Scientist: The target is a protein tyrosine phosphatase: MPRTPFNVLFVCLGNICRSPAGENIFRHLVESAELESKIHTDSAGTHDYQIGNAPDRRMKKTLQNRGIPSSGTARQFTEDDFLNYDLILTMDTDNYRHVTALDPDGSHRDKVIRFTDFCDDLDHQVTDVPDPYYGNGEGFEKVADMIEDGCQQLLAHVRKELS

The starting minibinder is: DEREEYEEDIYRNFKNLIKSYERGKESREFFLKELAGLYKIANEYGFDELKKKLYKALKKYFPDKDIDEELKKVL

Modelled complex:
Amino acid sequence: MPRTPFNVLFVCLGNICRSPAGENIFRHLVESAELESKIHTDSAGTHDYQIGNAPDRRMKKTLQNRGIPSSGTARQFTEDDFLNYDLILTMDTDNYRHVTALDPDGSHRDKVIRFTDFCDDLDHQVTDVPDPYYGNGEGFEKVADMIEDGCQQLLAHVRKELS
Amino acid sequence: DEREEYEEDIYRNFKNLIKSYERGKESREFFLKELAGLYKIANEYGFDELKKKLYKALKKYFPDKDIDEELKKVL
């Protein structure tokens, strides 16, 4: 039973790299398709030690170079997010485990999807979006490529849900 | 300028990670991994004072581990 707006949430560990990239790339695609009144997006982290921080400057720069603005502050994923979001996209296996641990009876399990399930490129058909936080710089470009790939199919999926 | 702002971000993350661990919110294994990750960033960007502080924290909280071996895993 899709509602309007259809609410999409991206979840990673700290909510400063991968999930803000998901949120902002997806928002950019939604706006380009003129669907911003029908599709909303946000992001959250599984851990709390980054709460209040802006997106990592390296990821922010990577997105800016692609014409994608970044904003927001880190927050932690909570049980209320199951009620407020129609799709919850986890960036890696640990993120999935943390999110589903907050759903012990499984009543929300069908809305928790691994982000890479939406990737189409053969190089992106892996289990996890890698955490670029400890990387040597090239990791941010690879992560952005993966997220752009997955977000294309994600938008198509959400449009089908709305129709 | 952007380098100095980034050093401040990493230092803030370091302090917050310590607080989160001392409040019992993080497993010991996660804490080691994240401290080592912050050390790697400090090393790559040449944040020498922060790198020293991170190394001291690693030794303080993990006296039972060979910290130099643990850091080789991420460097």

Colleague: Every structure and outcome here reflects a computed prediction of the interface, not a lab measurement.

Scientist: How would binding shift if the binder took on E5L?

Colleague: It would probably not shift. With either glutamate or leucine at this helix 1 position, the binder has no reliable placement on the target. The starting design remains the running best.

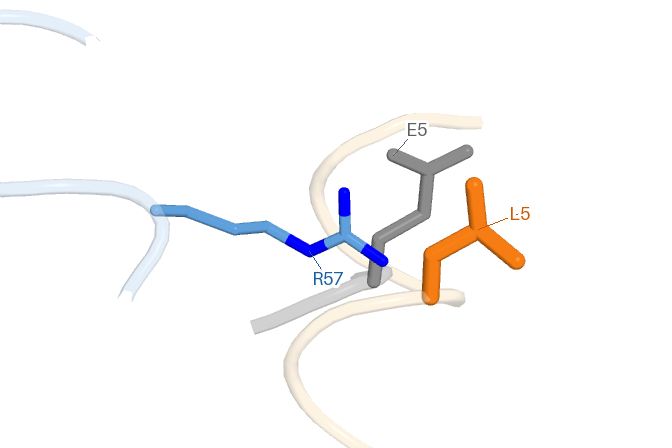
Binder mutation E5L, with the old side chain gray, the new one orange and target R57 blue. Here and below, any dashes link polar atoms that lie close in one sampled model; the discussion ignores those that don't recur across predictions.

Scientist: Does the N13T variant bind better or worse than the running best?

Colleague: Better; predicted binding improves. The binder now settles into a defined position, with T13 on helix 1 resting against target Y49 and Q50 and hydrogen bonding to Q50 and N53. Threonine offers both a methyl group and a hydroxyl, which may suit this partly aromatic, partly polar loop. N13T is kept.

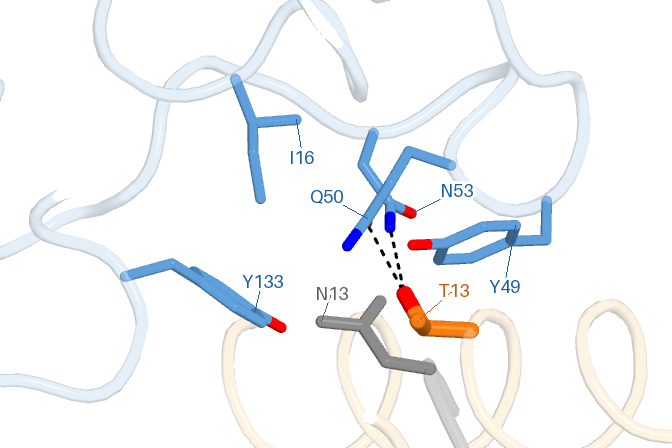
N13T with target Y49, Q50, N53 and Y133.

Scientist: Weaker or stronger: the binder with F30K and K40I?

Colleague: Much weaker, by prediction, and the placement becomes uncertain. On helix 2, F30 lies against target L13 and Y49, while K40 hydrogen bonds to the backbone of target Y134 and G135. One mutation puts charge on a greasy patch and the other removes a hydrogen bond donor, so either could hurt. Both are dropped.

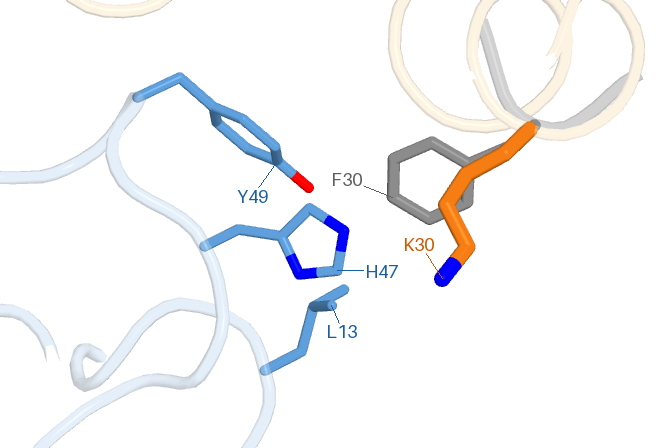
F30K with target L13, H47 and Y49.

Scientist: Would Y6R be a gain or a loss for binding?

Colleague: A predicted loss, so it is discarded. Y6 on helix 1 hydrogen bonds to target D56 and leans on D56 and R57; with arginine, no dependable complex emerges. Replacing an aromatic ring with a positive charge near target R57 and R58 plausibly costs packing and adds repulsion.

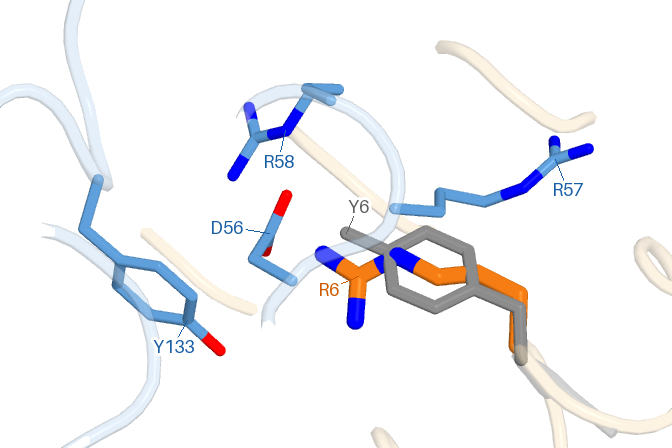
Y6R laid onto the earlier design's pose, with target D56, R57, R58 and Y133.

Scientist: If the variant with F30Y and E44L were made, would it lose grip?

Colleague: Yes, its modelled grip would loosen, and its position becomes unclear. Tyrosine adds a hydroxyl where F30 meets target L13 and Y49, perhaps unwelcome in a nonpolar contact. E44, also on helix 2, only grazes target R58, but the two effects can't be separated. Neither mutation stays.

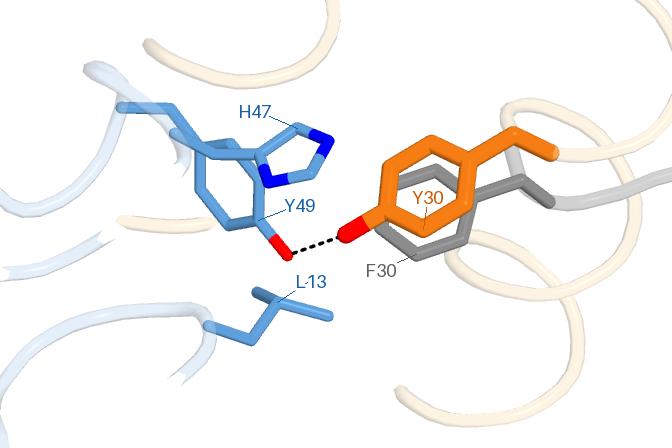
F30Y with target L13, H47 and Y49.

Scientist: If D9L and R12V were made, would binding suffer?

Colleague: Yes, binding is expected to suffer, so the pair is rejected. Both helix 1 residues hydrogen bond to target N53, D9 through a backbone contact, and the variant has no convincing placement. Valine cannot replace arginine's side-chain bond and favors helices less, which may contribute.

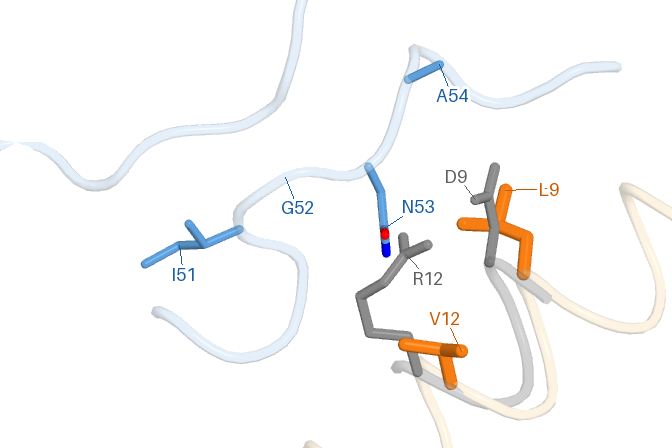
D9L and R12V with target I51, G52, N53 and A54.

Scientist: How would binding shift with K25G and E34Q?

Colleague: Predicted binding stays about level, leaving the running best unchanged. On helix 2, Q34 still hydrogen bonds to target Y49 and Y134, suggesting that the charge there is dispensable. The binder's loop loses K25's salt bridge to target D48, and backbone hydrogen bonds with target Y134 and N53 disappear, at no evident net cost.

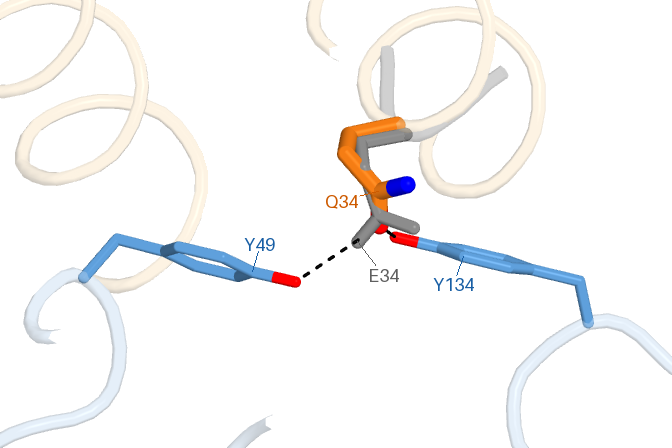
E34Q with target Y49 and Y134.

Scientist: I'm considering K25L, E34Y and I41Y together. Better or worse than the running best?

Colleague: Far worse; computed binding drops sharply, with no settled arrangement. Leucine cannot form K25's salt bridge to target D48. On helix 2, tyrosines replace E34, beside target Y49 and Y134, and I41, against target R58 and Y133. The larger rings may crowd the interface, though no single mutation can be blamed. All are dropped.

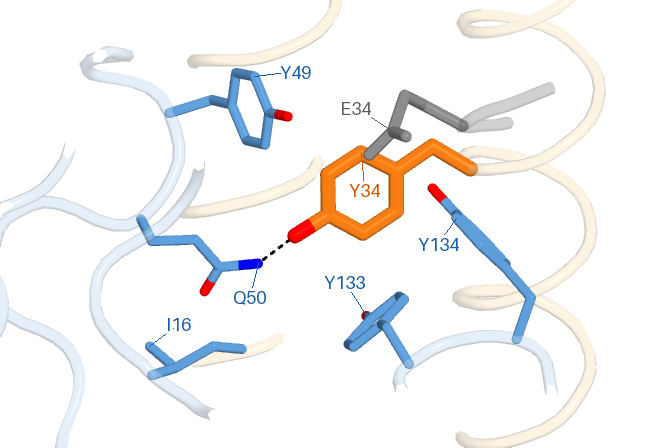
E34Y with target Y49, Q50, Y133 and Y134.

Scientist: Weaker or stronger with Y6F?

Colleague: Stronger, in the prediction. Without its hydroxyl, the ring gives up the hydrogen bond to target D56 and lies against R58. Binder E5 now meets target R57, S20 hydrogen bonds to target D48, and L38 reaches target Y134, while D9 and T13 let go of target N53. Taken with Y6R, this suggests that the ring matters more than the hydroxyl. Y6F is kept.

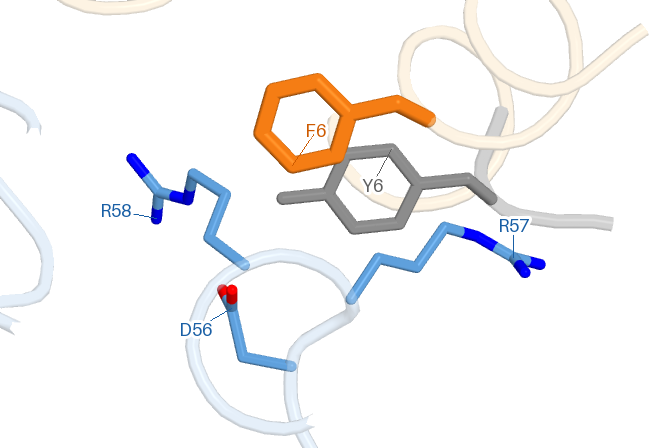
Y6F with target D56, R57 and R58.

Scientist: Would L38Y be a gain or a loss?

Colleague: A loss in predicted binding, so leucine stays. Either side chain on helix 2 sits against target Y133 and Y134, so the contacts don't explain the difference.

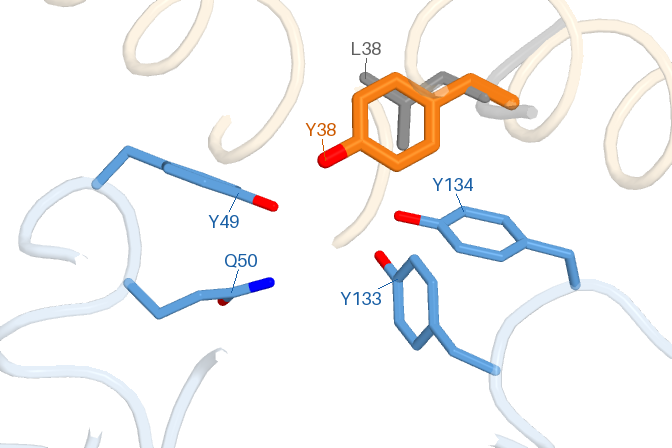
L38Y with target Y49, Q50, Y133 and Y134.

Scientist: Would the binder lose grip with L17D, G37S and E44H?

Colleague: Yes, its predicted grip would loosen greatly, leaving no trustworthy placement. L17 on helix 1 covers target Y49, a role that a short, charged aspartate probably fills poorly. On helix 2, G37 skims target Y134, and E44 skims target G135 and N136, so changes there could also contribute. None is retained.

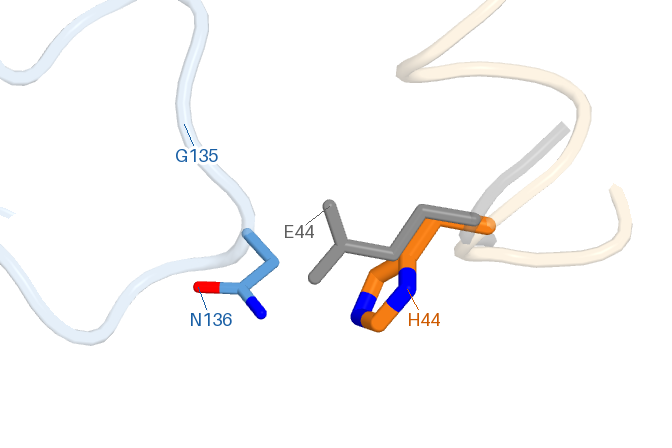
E44H with target G135 and N136.

Scientist: Would binding suffer with D9N and S20K?

Colleague: Yes, severely, according to the prediction, and the complex becomes uncertain. In the running best, D9 forms a salt bridge with target R57, and S20, further along helix 1, hydrogen bonds to target D48. Lysine might seem a natural partner for aspartate, but could be too long here. Its effect isn't separable from D9N's, and both are discarded.

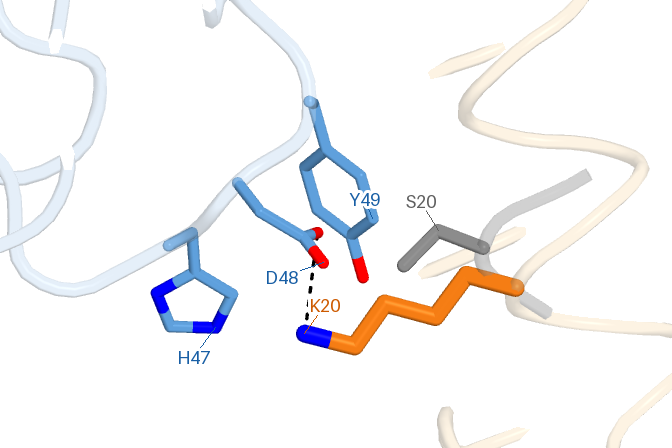
S20K with target H47, D48 and Y49.

Scientist: How would binding shift with T13N and Y45K?

Colleague: It is predicted to weaken, so neither carries forward. Binder N13 hydrogen bonds to target N53 and Y133 but lacks threonine's packing against target Y49 and Q50. On helix 2, K45 loses tyrosine's faint contact with target R58. The result fits the earlier N13T step, though Y45K may share the blame.

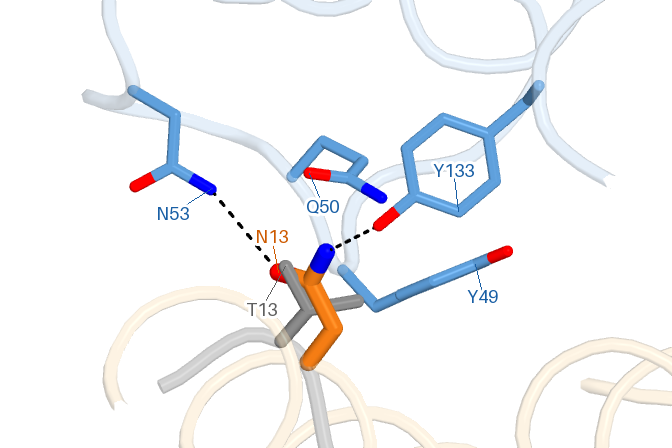
T13N with target Y49, Q50, N53 and Y133.

Scientist: Does a variant with E5L and E34H bind better or worse?

Colleague: Far better, as modelled, and both are kept. L5 stays against target R57 without glutamate's salt bridge, and binder E2 forms one instead. H34 preserves the hydrogen bonds to target Y49 and Y134 and adds a backbone one with Y134, while binder N16 loses its bond to Y49's backbone. E5L made no difference earlier, but that design had no defined placement, so histidine can't take sole credit.

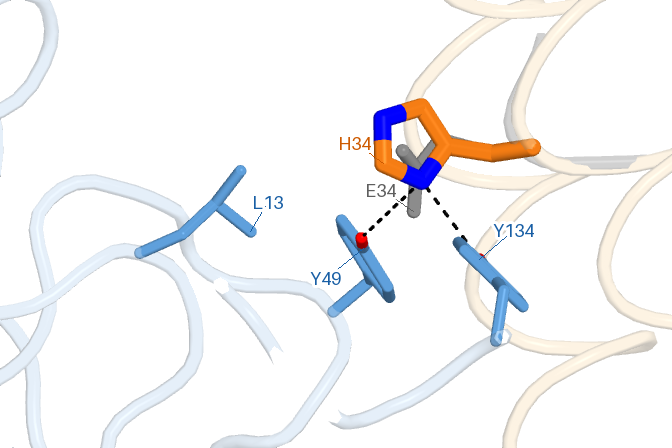
E34H with target L13, Y49 and Y134.

Scientist: Weaker or stronger: N16G with E44L?

Colleague: Stronger, by prediction, and both join the running best. L44 nestles against target N136, which glutamate only brushed, while G16 on helix 1 retains little contact with target Y49. Binder R12 trades its hydrogen bond to target N53 for packing, and E2 and K25 lose their salt bridges. Leucine's packing may outweigh those losses, but this step doesn't isolate it.

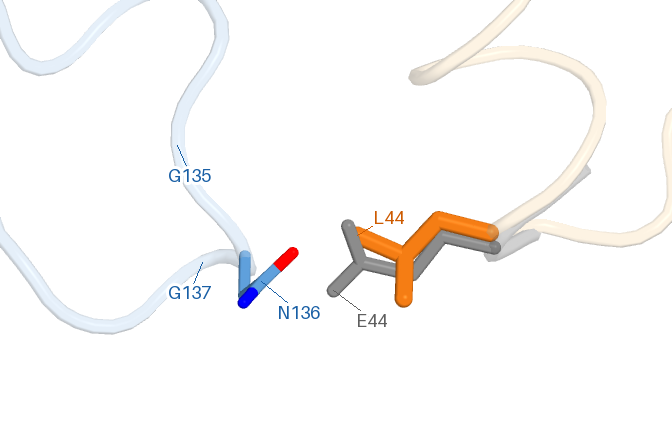
E44L with target G135, N136 and G137.

Scientist: Would D1S, D9Q and E26A be a gain or a loss?

Colleague: A predicted gain, and all are kept. Q9 gives up the salt bridge to target R57 but hydrogen bonds to the backbone of target P55 and R57. In the binder's loop, E26A removes a negative charge near target D48, plausibly easing repulsion. Position 1 makes no lasting contact either way. Binder E2 regains its salt bridge to target R57, which F6 now also touches, while H34 loses its bond to target Y49. The credit can't be divided.

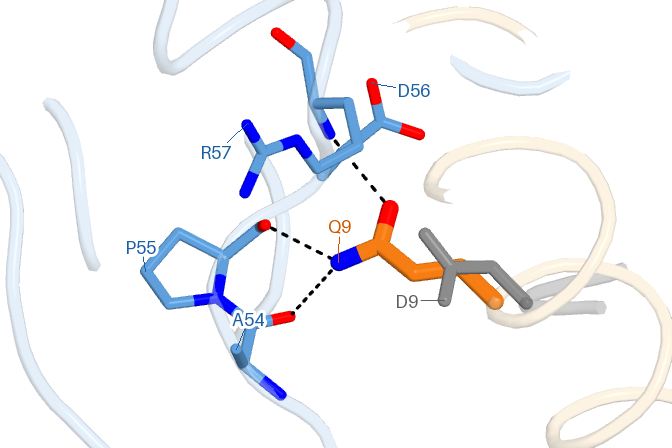
D9Q with target A54, P55, D56 and R57.

Scientist: Which design comes out best overall?

Colleague: This one, with a confidently modelled interface and far better predicted binding than the start: SERELFEEQIYRTFKGLIKSYERGKASREFFLKHLAGLYKIANLYGFDELKKKLYKALKKYFPDKDIDEELKKVL

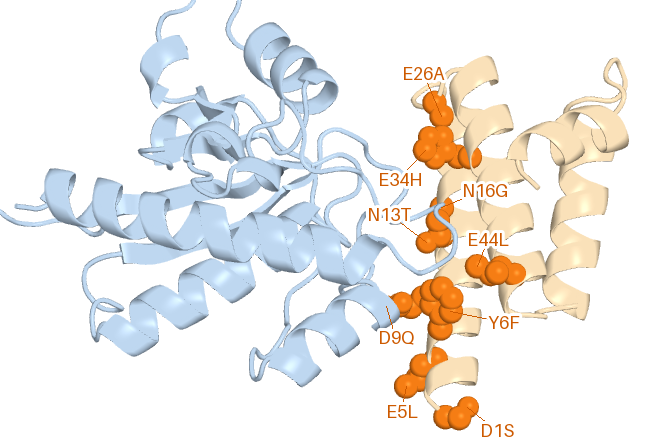
The final complex, with the target pale blue, the binder pale orange and side chains that differ from the start as orange spheres.

Scientist: So what does this target want from a binder?

Colleague: The predictions favor nonpolar side chains around the target's loop tyrosines: binder L17 and F30 against Y49, and I10, L38 and I41 against the Y133 and Y134 patch. Threonine at 13, combining packing with hydrogen bonds, and phenylalanine at 6, against target R57 and R58, have the clearest support because each helps as a single mutation.

Around that core, binder E2, L5 and Q9 offer target R57 an opposite charge, packing and a backbone hydrogen bond. Small, polar S20 bonds to target D48, H34 and K40 bond to target Y134, and L44 rests on target N136.

The predictions disfavor arginine at binder position 6 and tyrosine at 38. Less certainly, since those mutations come in combinations, they argue against charge at 17 or 30, lysine at 20, and tyrosine at 30, 34 or 41.